The target was an AsnC/Lrp ligand binding domain-containing transcription regulator from the PVC group.

Target sequence: MDPLLQVLKARARESVDDLAALLNVTPDEVRTRMADYERRGVIRGYRAVLDEDEAAENKVVAIIEVKVTPEREGGFNHIAHRVCRFPEVVSAYLVSGQADLLLFIEGTDLRTVARFVSEKLSVIPGVTATATSFMLKTYKSHGFLMDAPDERERLSVSP

Starting minibinder sequence: SRRERELERKLRRLEELRRELGEGSDYYRIAQAMLEAVVKAEERGLSERYVERLYRRAKNFLDEVIAEYEEKRAQ

Predicted structure:
């Protein structure tokens, strides 16, 4: 994998100049390669990874396992594309195991999540079963520890 | 716990109404998942403020759906 992409996966806020220095290329090369990746859709976007408890975010996150009987036309992808259009769905994955889709749903309250399941998801032809869990605590997300010890100061201090 | 017992009582009431009306089970299953979430949050020692917020969300959802079903039954 291109080292620029590897760095961006972990440190997307780095300046173009810092990325160039890190990769031993010119800033113009970094700008050109990033713009090309964005245009081609290799990079879909940039976002902060938040500790939601510390950010005081008031939302409900549900994890929904979905069983799907494929439709004739378009098969599984048609159902997956329809599900992805709902704004409540923040992630959707084809998974192995007993379920077919694994969804992450965000809402401001439980009513939003419940209505999504009952009125939007369960009514899709081909959706045969759903199972919902609620995310209670995030320990690590996208490689970032959330419940890192506040902690005893870490003793990062030297003299 | 008091939270668990109260939610269990409401969940039983919801299921009774759902069956009488012939409603689908999706709302019941969501409410059941919320009961399980509250219980696990208590057992795993999440903060009292967080558990109380989660409980109130579950309780309010159950109360709202129960009221809607009771209104339907009365018609």
């Amino acid at each position: 994998m291109d080292p620029l992409l590897q760095v961006l996966k972990a440190r997307a806020r780095e300046s173009v100049d810092d990325l160039a220095a890190l990769l031993n290329v010119t800033p113009d090369e970094v700008r050109t390669r990033m713009a090309d990746y964005e245009r081609r859709g290799v990079i879909r976007g940039y976002r902060a990874v938040l500790d939601e408890d510390e950010a005081a975010e008031n939302k409900v996150v549900a994890i929904i396992e979905v069983k799907v009987t494929p439709e004739r036309e378009g098969g599984f992808n048609h159902i997956a594309h329809r599900v992805c259009r709902f704004p409540e769905v923040v992630s959707a994955y084809l998974v192995s195991g007993q379920a077919d889709l694994l969804l992450f749903i965000e809402g401001t309250d439980l009513r939003t999540v419940a209505r999504f399941v009952s009125e939007k998801l369960s009514v899709i032809p081909g959706v045969t079963a759903t199972a919902t869990s609620f995310m209670l605590k995030t320990y690590k997300s996208h490689g970032f520890l959330m419940d890192a010890p506040d902690e005893r100061e870490r003793l990062s201090v030297s003299p | 716990s008091r939270r668990e017992r109260e939610l269990e009582r409401k969940l039983r009431r919801l299921e009774e109404l759902r069956r009488e009306l012939g409603e689908g089970s999706d709302y019941y299953r969501i409410a059941q998942a919320m009961l399980e979430a509250v219980v696990k949050a208590e057992e795993r020692g999440l903060s009292e403020r967080y558990v109380e917020r989660l409980y109130r969300r579950a309780k309010n959802f159950l109360d709202e759906v129960i009221a809607e079903y009771e209104e339907k039954r009365a018609q």

All structures and outcomes came from computational prediction, and none was measured in an assay.

## Mutant 1: M34G/V38F/A58L/D63E

In the starting binder, Met34 packed against target Leu110 and Phe134, Ala58 grazed Leu110, and Val38 and Asp63 made no lasting contact. Under these mutations, predicted binding was strongly favoured, and the mutant became the reference.

Leu58 now packed against Leu110 while Gly34 receded, and binder Tyr50 moved its hydrogen bond from the target's Leu136 backbone to Asp53. Leucine may have filled hydrophobic space vacated by methionine, although no mutation was isolated. Phe38 and Glu63 stayed off the interface.

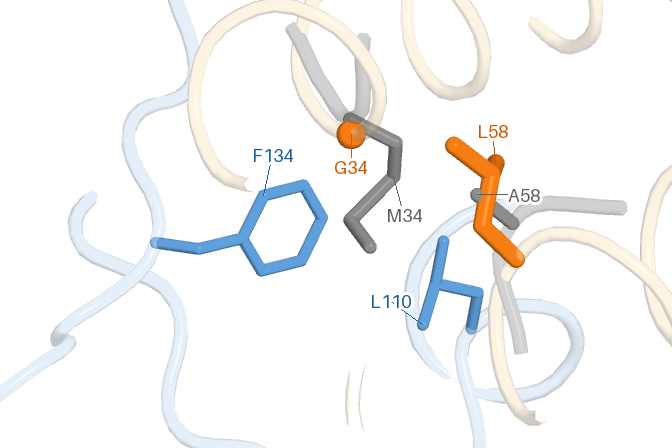
M34G and A58L beside Leu110 and Phe134, with old side chains gray, new ones orange and target residues blue. The close-ups each come from a single predicted structure, whose polar contacts are dashed; the discussion ignores those that don't recur across predictions.

## Mutant 2: Y27R/Y50F

Binder Tyr27 lay against target Ala114 and Ser118, and Tyr50 hydrogen-bonded to Asp53. Predicted binding dropped sharply, so the reference was kept.

Arg27 only brushed Ala114, and Phe50, lacking a hydroxyl for Asp53, rested on Leu136. Binder Asp26 and Glu68 also lost contacts. Either mutation could have been responsible.

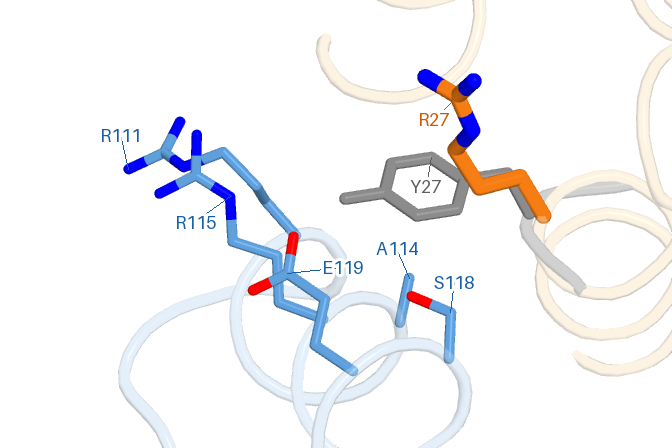
Y27R near target Ala114, Arg115 and Ser118.

## Mutant 3: L46F/R57P

Leu46, in a binder loop, packed against target Leu136 and Lys137. Arg57 hydrogen-bonded to Asn58 and the Lys59 backbone and lay along Val60 and Leu110. Against the reference, computed binding was judged far worse.

The model could not place this mutant reliably. Proline cannot make arginine's hydrogen bonds and probably disrupted helix 3, while Phe46 may have been too bulky.

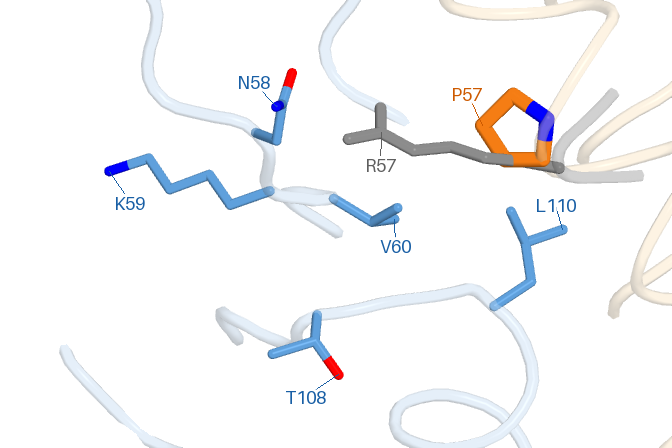
R57P near target Asn58, Lys59, Val60 and Leu110.

## Mutant 4: Y27K/R57Y

These mutations replaced the binder's ring on target Ala114 and Ser118 and its arginine beside Asn58 and Lys59. On this prediction, they would make binding much weaker.

No dependable complex emerged. Lysine lacks a flat packing face, and rigid tyrosine seemed unlikely to reproduce arginine's reach and hydrogen bonds.

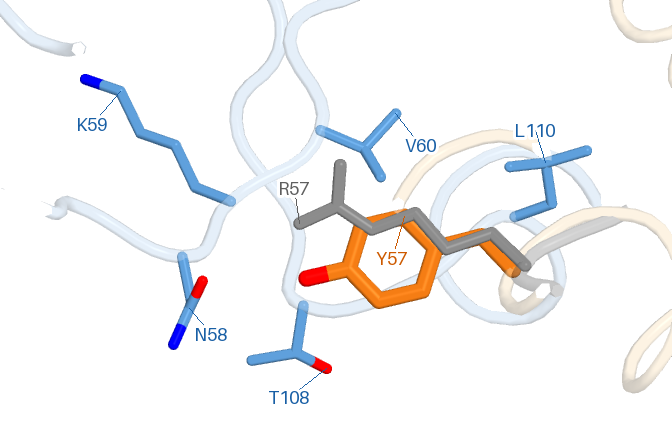
Y27K's companion mutation, R57Y, near target Asn58, Lys59 and Val60.

## Mutant 5: F61K/E68P

Binder Phe61 covered target Leu110, Arg111 and Ala114, and Glu68 formed a salt bridge with Arg111. Given both mutations, the binder was predicted to bind far worse.

Its position on the target became uncertain. Lysine brought a positive charge toward Arg111 in place of a hydrophobic ring, while proline removed a complementary charge and may have bent the helix.

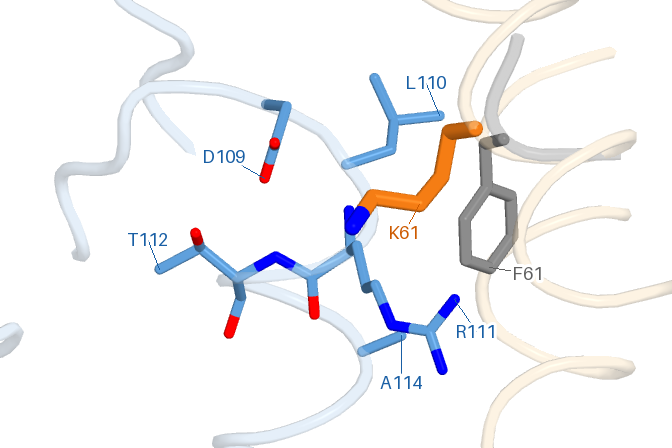
F61K, laid onto the reference pose, near target Leu110, Arg111 and Ala114.

## Mutant 6: A33Q/E64L

Binder Ala33 sat against target Phe134, and Glu64 was salt-bridged to Arg111. What the mutations produced in the model was much weaker binding.

Gln33 reached Thr132 as well as Phe134, and Leu64 touched Arg111 without pairing with its charge. Despite gains elsewhere, binder Asp26 lost Val117 and Ser122, and Tyr27 lost Ser118. The larger glutamine may have displaced helix 2, compounding the missing salt bridge.

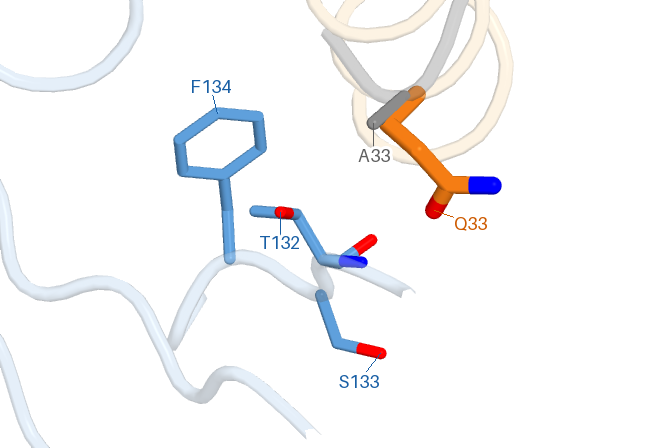
A33Q near target Thr132, Ser133 and Phe134.

## Mutant 7: Y27A/Y50R

In the reference, Tyr27 contacted target Ala114 and Ser118, and Tyr50 contacted Asp53. Under this variant, the predicted interaction was disfavoured, and it was set aside.

Arg50 formed a salt bridge with Asp53 and a hydrogen bond to the Leu136 backbone, though it lay against the like-charged Lys137. Ala27 no longer reached the target, and neighbouring Asp26 lost contacts. The loss of the ring at 27 plausibly outweighed the new ion pair.

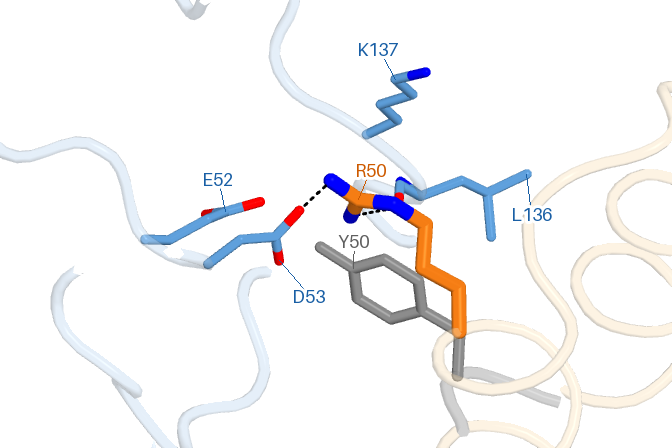
Y50R near target Glu52, Asp53, Leu136 and Lys137.

## Mutant 8: I30F/L46F

Binder Ile30 nestled against target Ala114 and Thr132, and Leu46 against Leu136 and Lys137. Modelled binding fell steeply.

No trustworthy arrangement was found. Both mutations preserved hydrophobicity, suggesting that size or shape was the obstacle at one or both sites.

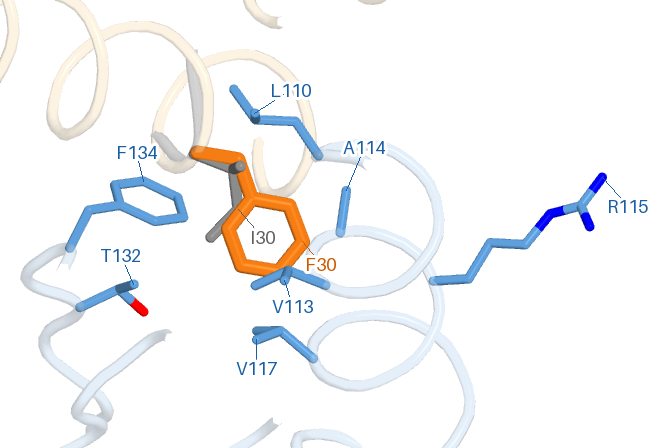
I30F, laid onto the reference pose, near target Ala114, Val117, Thr132 and Phe134.

## Mutant 9: I30V/Y50W/L54V/F61R

Binder Ile30 had packed against target Ala114 and Thr132, Tyr50 against Asp53, and Phe61 against Leu110, Arg111 and Ala114; Leu54 skimmed Leu136. The mutant's computed binding was rated far below the reference's.

Without a reliable complex, the cause remained unresolved. Arginine at 61, like the earlier lysine, may have been repelled by Arg111.

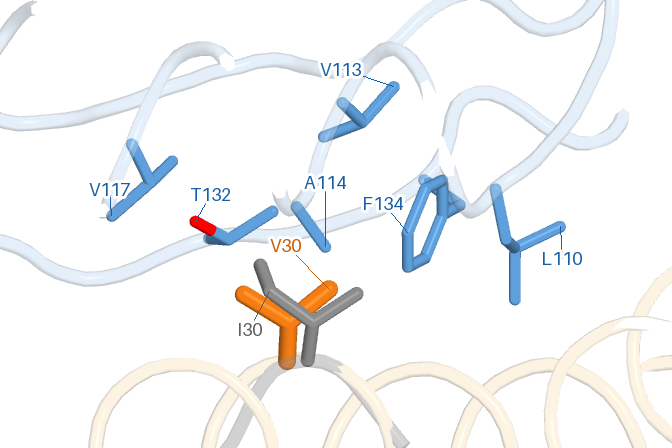
I30V, laid onto the reference pose, near target Ala114, Thr132 and Phe134.

## Mutant 10: A33G/K40E/L46A/R49E

Binder Ala33 touched target Phe134, Lys40 and Leu46 flanked Leu136, and Arg49 just reached Asp53. The prediction indicated that these mutations would greatly weaken binding.

The binder had no well-defined placement. Glycine and alanine removed packing surface, and the glutamates probably suited the acidic Asp53 region poorly.

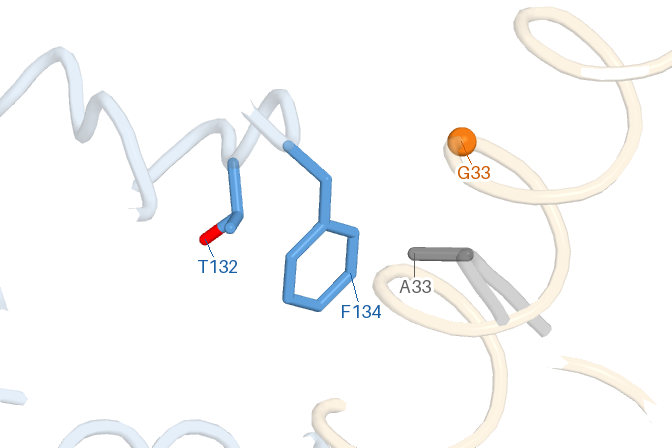
A33G near target Thr132 and Phe134.

## Mutant 11: A37G/Y50R

Binder Ala37 packed against target Phe134, and Tyr50 hydrogen-bonded to Asp53. With these mutations, the binder was expected to bind better, and it became the reference.

Arg50 formed salt bridges with Glu52 and Asp53 and lay along Lys137. Gly37 only grazed Leu136, against which binder Leu54 now packed. Charge pairing was the likeliest benefit. Mutant 7 had also carried Arg50 but lacked Tyr27, which pointed again to the value of that ring.

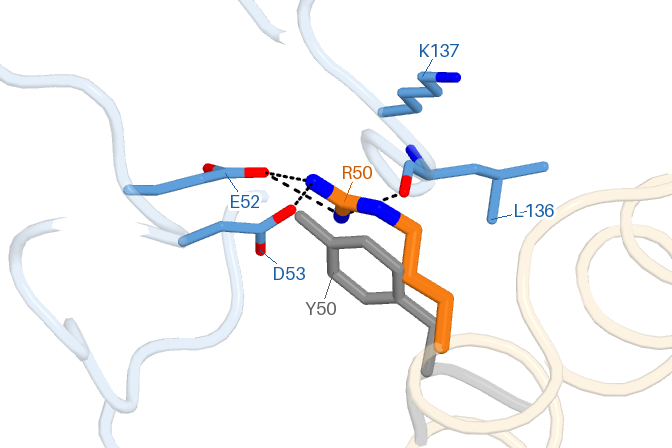
Y50R near target Glu52, Asp53 and Lys137.

## Mutant 12: Y27E/A67E

Binder Tyr27 now spanned target Arg111, Ala114 and Ser118, while Ala67 had no persistent contact. The result was weaker predicted binding, and the reference stood.

Neither glutamate engaged the target, although binder Arg49 gained a salt bridge with Asp53. Despite the nearby target arginines, position 27 appeared to need packing surface more than negative charge.

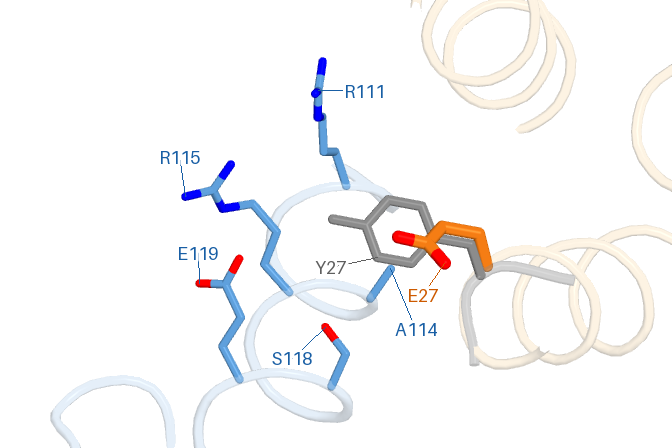
Y27E near target Arg111, Ala114, Arg115 and Ser118.

## Mutant 13: R29H/A41I/L46A/L54Q

Binder Arg29 hydrogen-bonded to the target's Thr130 backbone. Leu46 and Leu54 packed against Leu136, which Ala41 touched lightly. Under this variant, modelled binding was heavily disfavoured.

Ile41 gained packing on Leu136, but His29, Ala46 and Gln54 all lost contact, and binder Arg44 approached the like-charged Lys137. The isoleucine apparently could not make up for these changes.

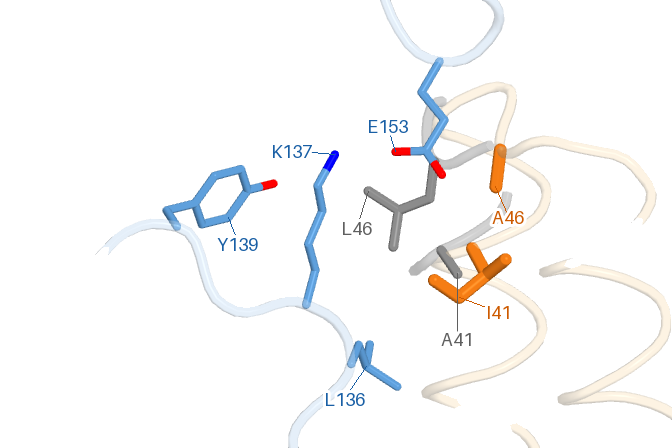
L46A and A41I near target Leu136, Lys137 and Tyr139.

## Mutant 14: G37R/R50E

Binder Gly37 lay at the edge of target Leu136, and Arg50 paired with Glu52 and Asp53. Predicted binding dropped markedly.

The model settled on no credible complex. Glu50 would face negative charges, and arginine probably overfilled the space at 37.

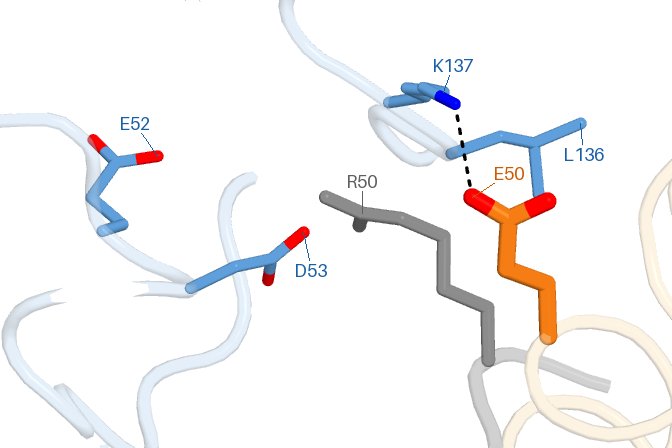
R50E near target Glu52, Asp53 and Lys137.

## Mutant 15: G37A/L54V

Binder Gly37 had marginal contact with target Leu136, while Leu54 packed against it. Computed binding was judged better, and this mutant replaced the reference.

Restored Ala37 packed against Phe134, Val54 drew back from Leu136, and binder Arg57 regained its hydrogen bond to Asn58. Alanine probably improved both packing and helix stability, though its contribution was not separated from valine's.

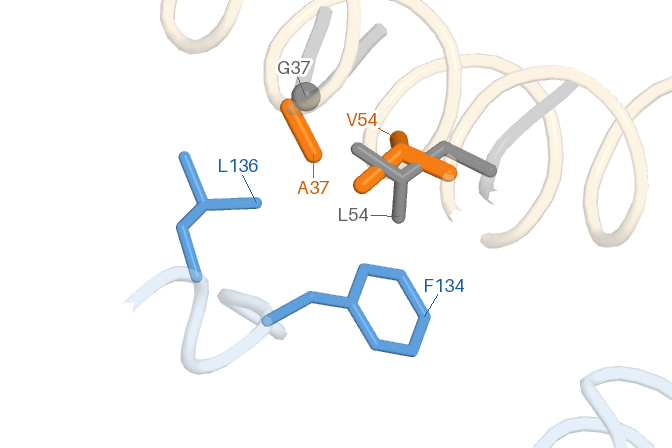
G37A and L54V near target Phe134 and Leu136.

## Mutant 16: L21D/Y27V/R29E/R50K

Binder Leu21 lay off the interface, Tyr27 covered target Ala114, Arg115 and Ser118, Arg29 bonded to the Thr130 backbone, and Arg50 contacted Asp53 and Lys137. On this prediction, the mutations would make binding far weaker.

Lys50 kept the Asp53 salt bridge but left Lys137, while Asp21, Val27 and Glu29 made no sustained contact. The losses along helix 2 offered the likeliest explanation.

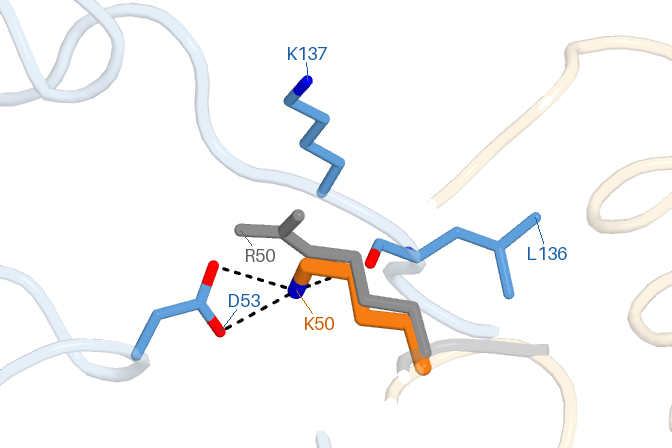
R50K near target Asp53, Leu136 and Lys137.

## Final design

Mutant 15 was the best design overall. It carried M34G/V38F/Y50R/L54V/A58L/D63E and was predicted to bind far better than the starting binder, with a confidently modelled interface.

Final sequence: SRRERELERKLRRLEELRRELGEGSDYYRIAQAGLEAFVKAEERGLSERRVERVYRRLKNFLEEVIAEYEEKRAQ

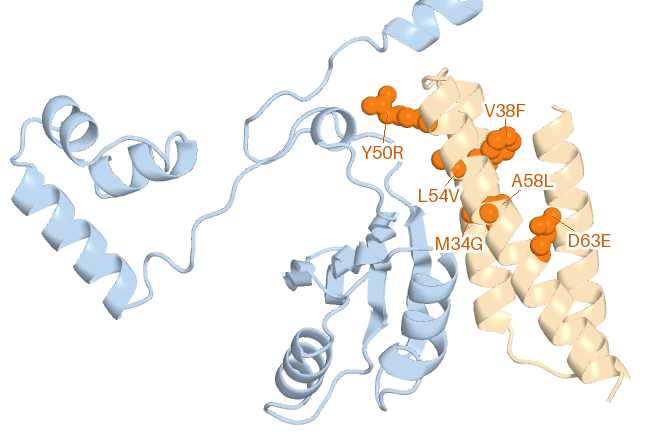
The final complex, with the target pale blue, the binder pale orange and side chains that differ from the start as orange spheres.

The predictions favoured a hydrophobic centre on target Leu110, Ala114, Phe134 and Leu136. The binder covered it with Ile30, Leu46, Leu58 and Phe61, a tyrosine ring at 27, and small alanines at 33 and 37. Around this centre, the preferred design paired Arg50 with target Asp53 and Glu64 and Glu68 with target Arg111, while Arg29 and Arg57 hydrogen-bonded to the target backbone.

Because mutations always came in groups, individual preferences remained inferences. The predictions argued against replacing Tyr27 with charged or small residues, enlarging the side chains at 30, 33 or 37 of the final design, and changing the size of Leu46. They also disfavoured losing Arg57, placing negative charge near Asp53 or positive charge at 61, and introducing proline into helix 3.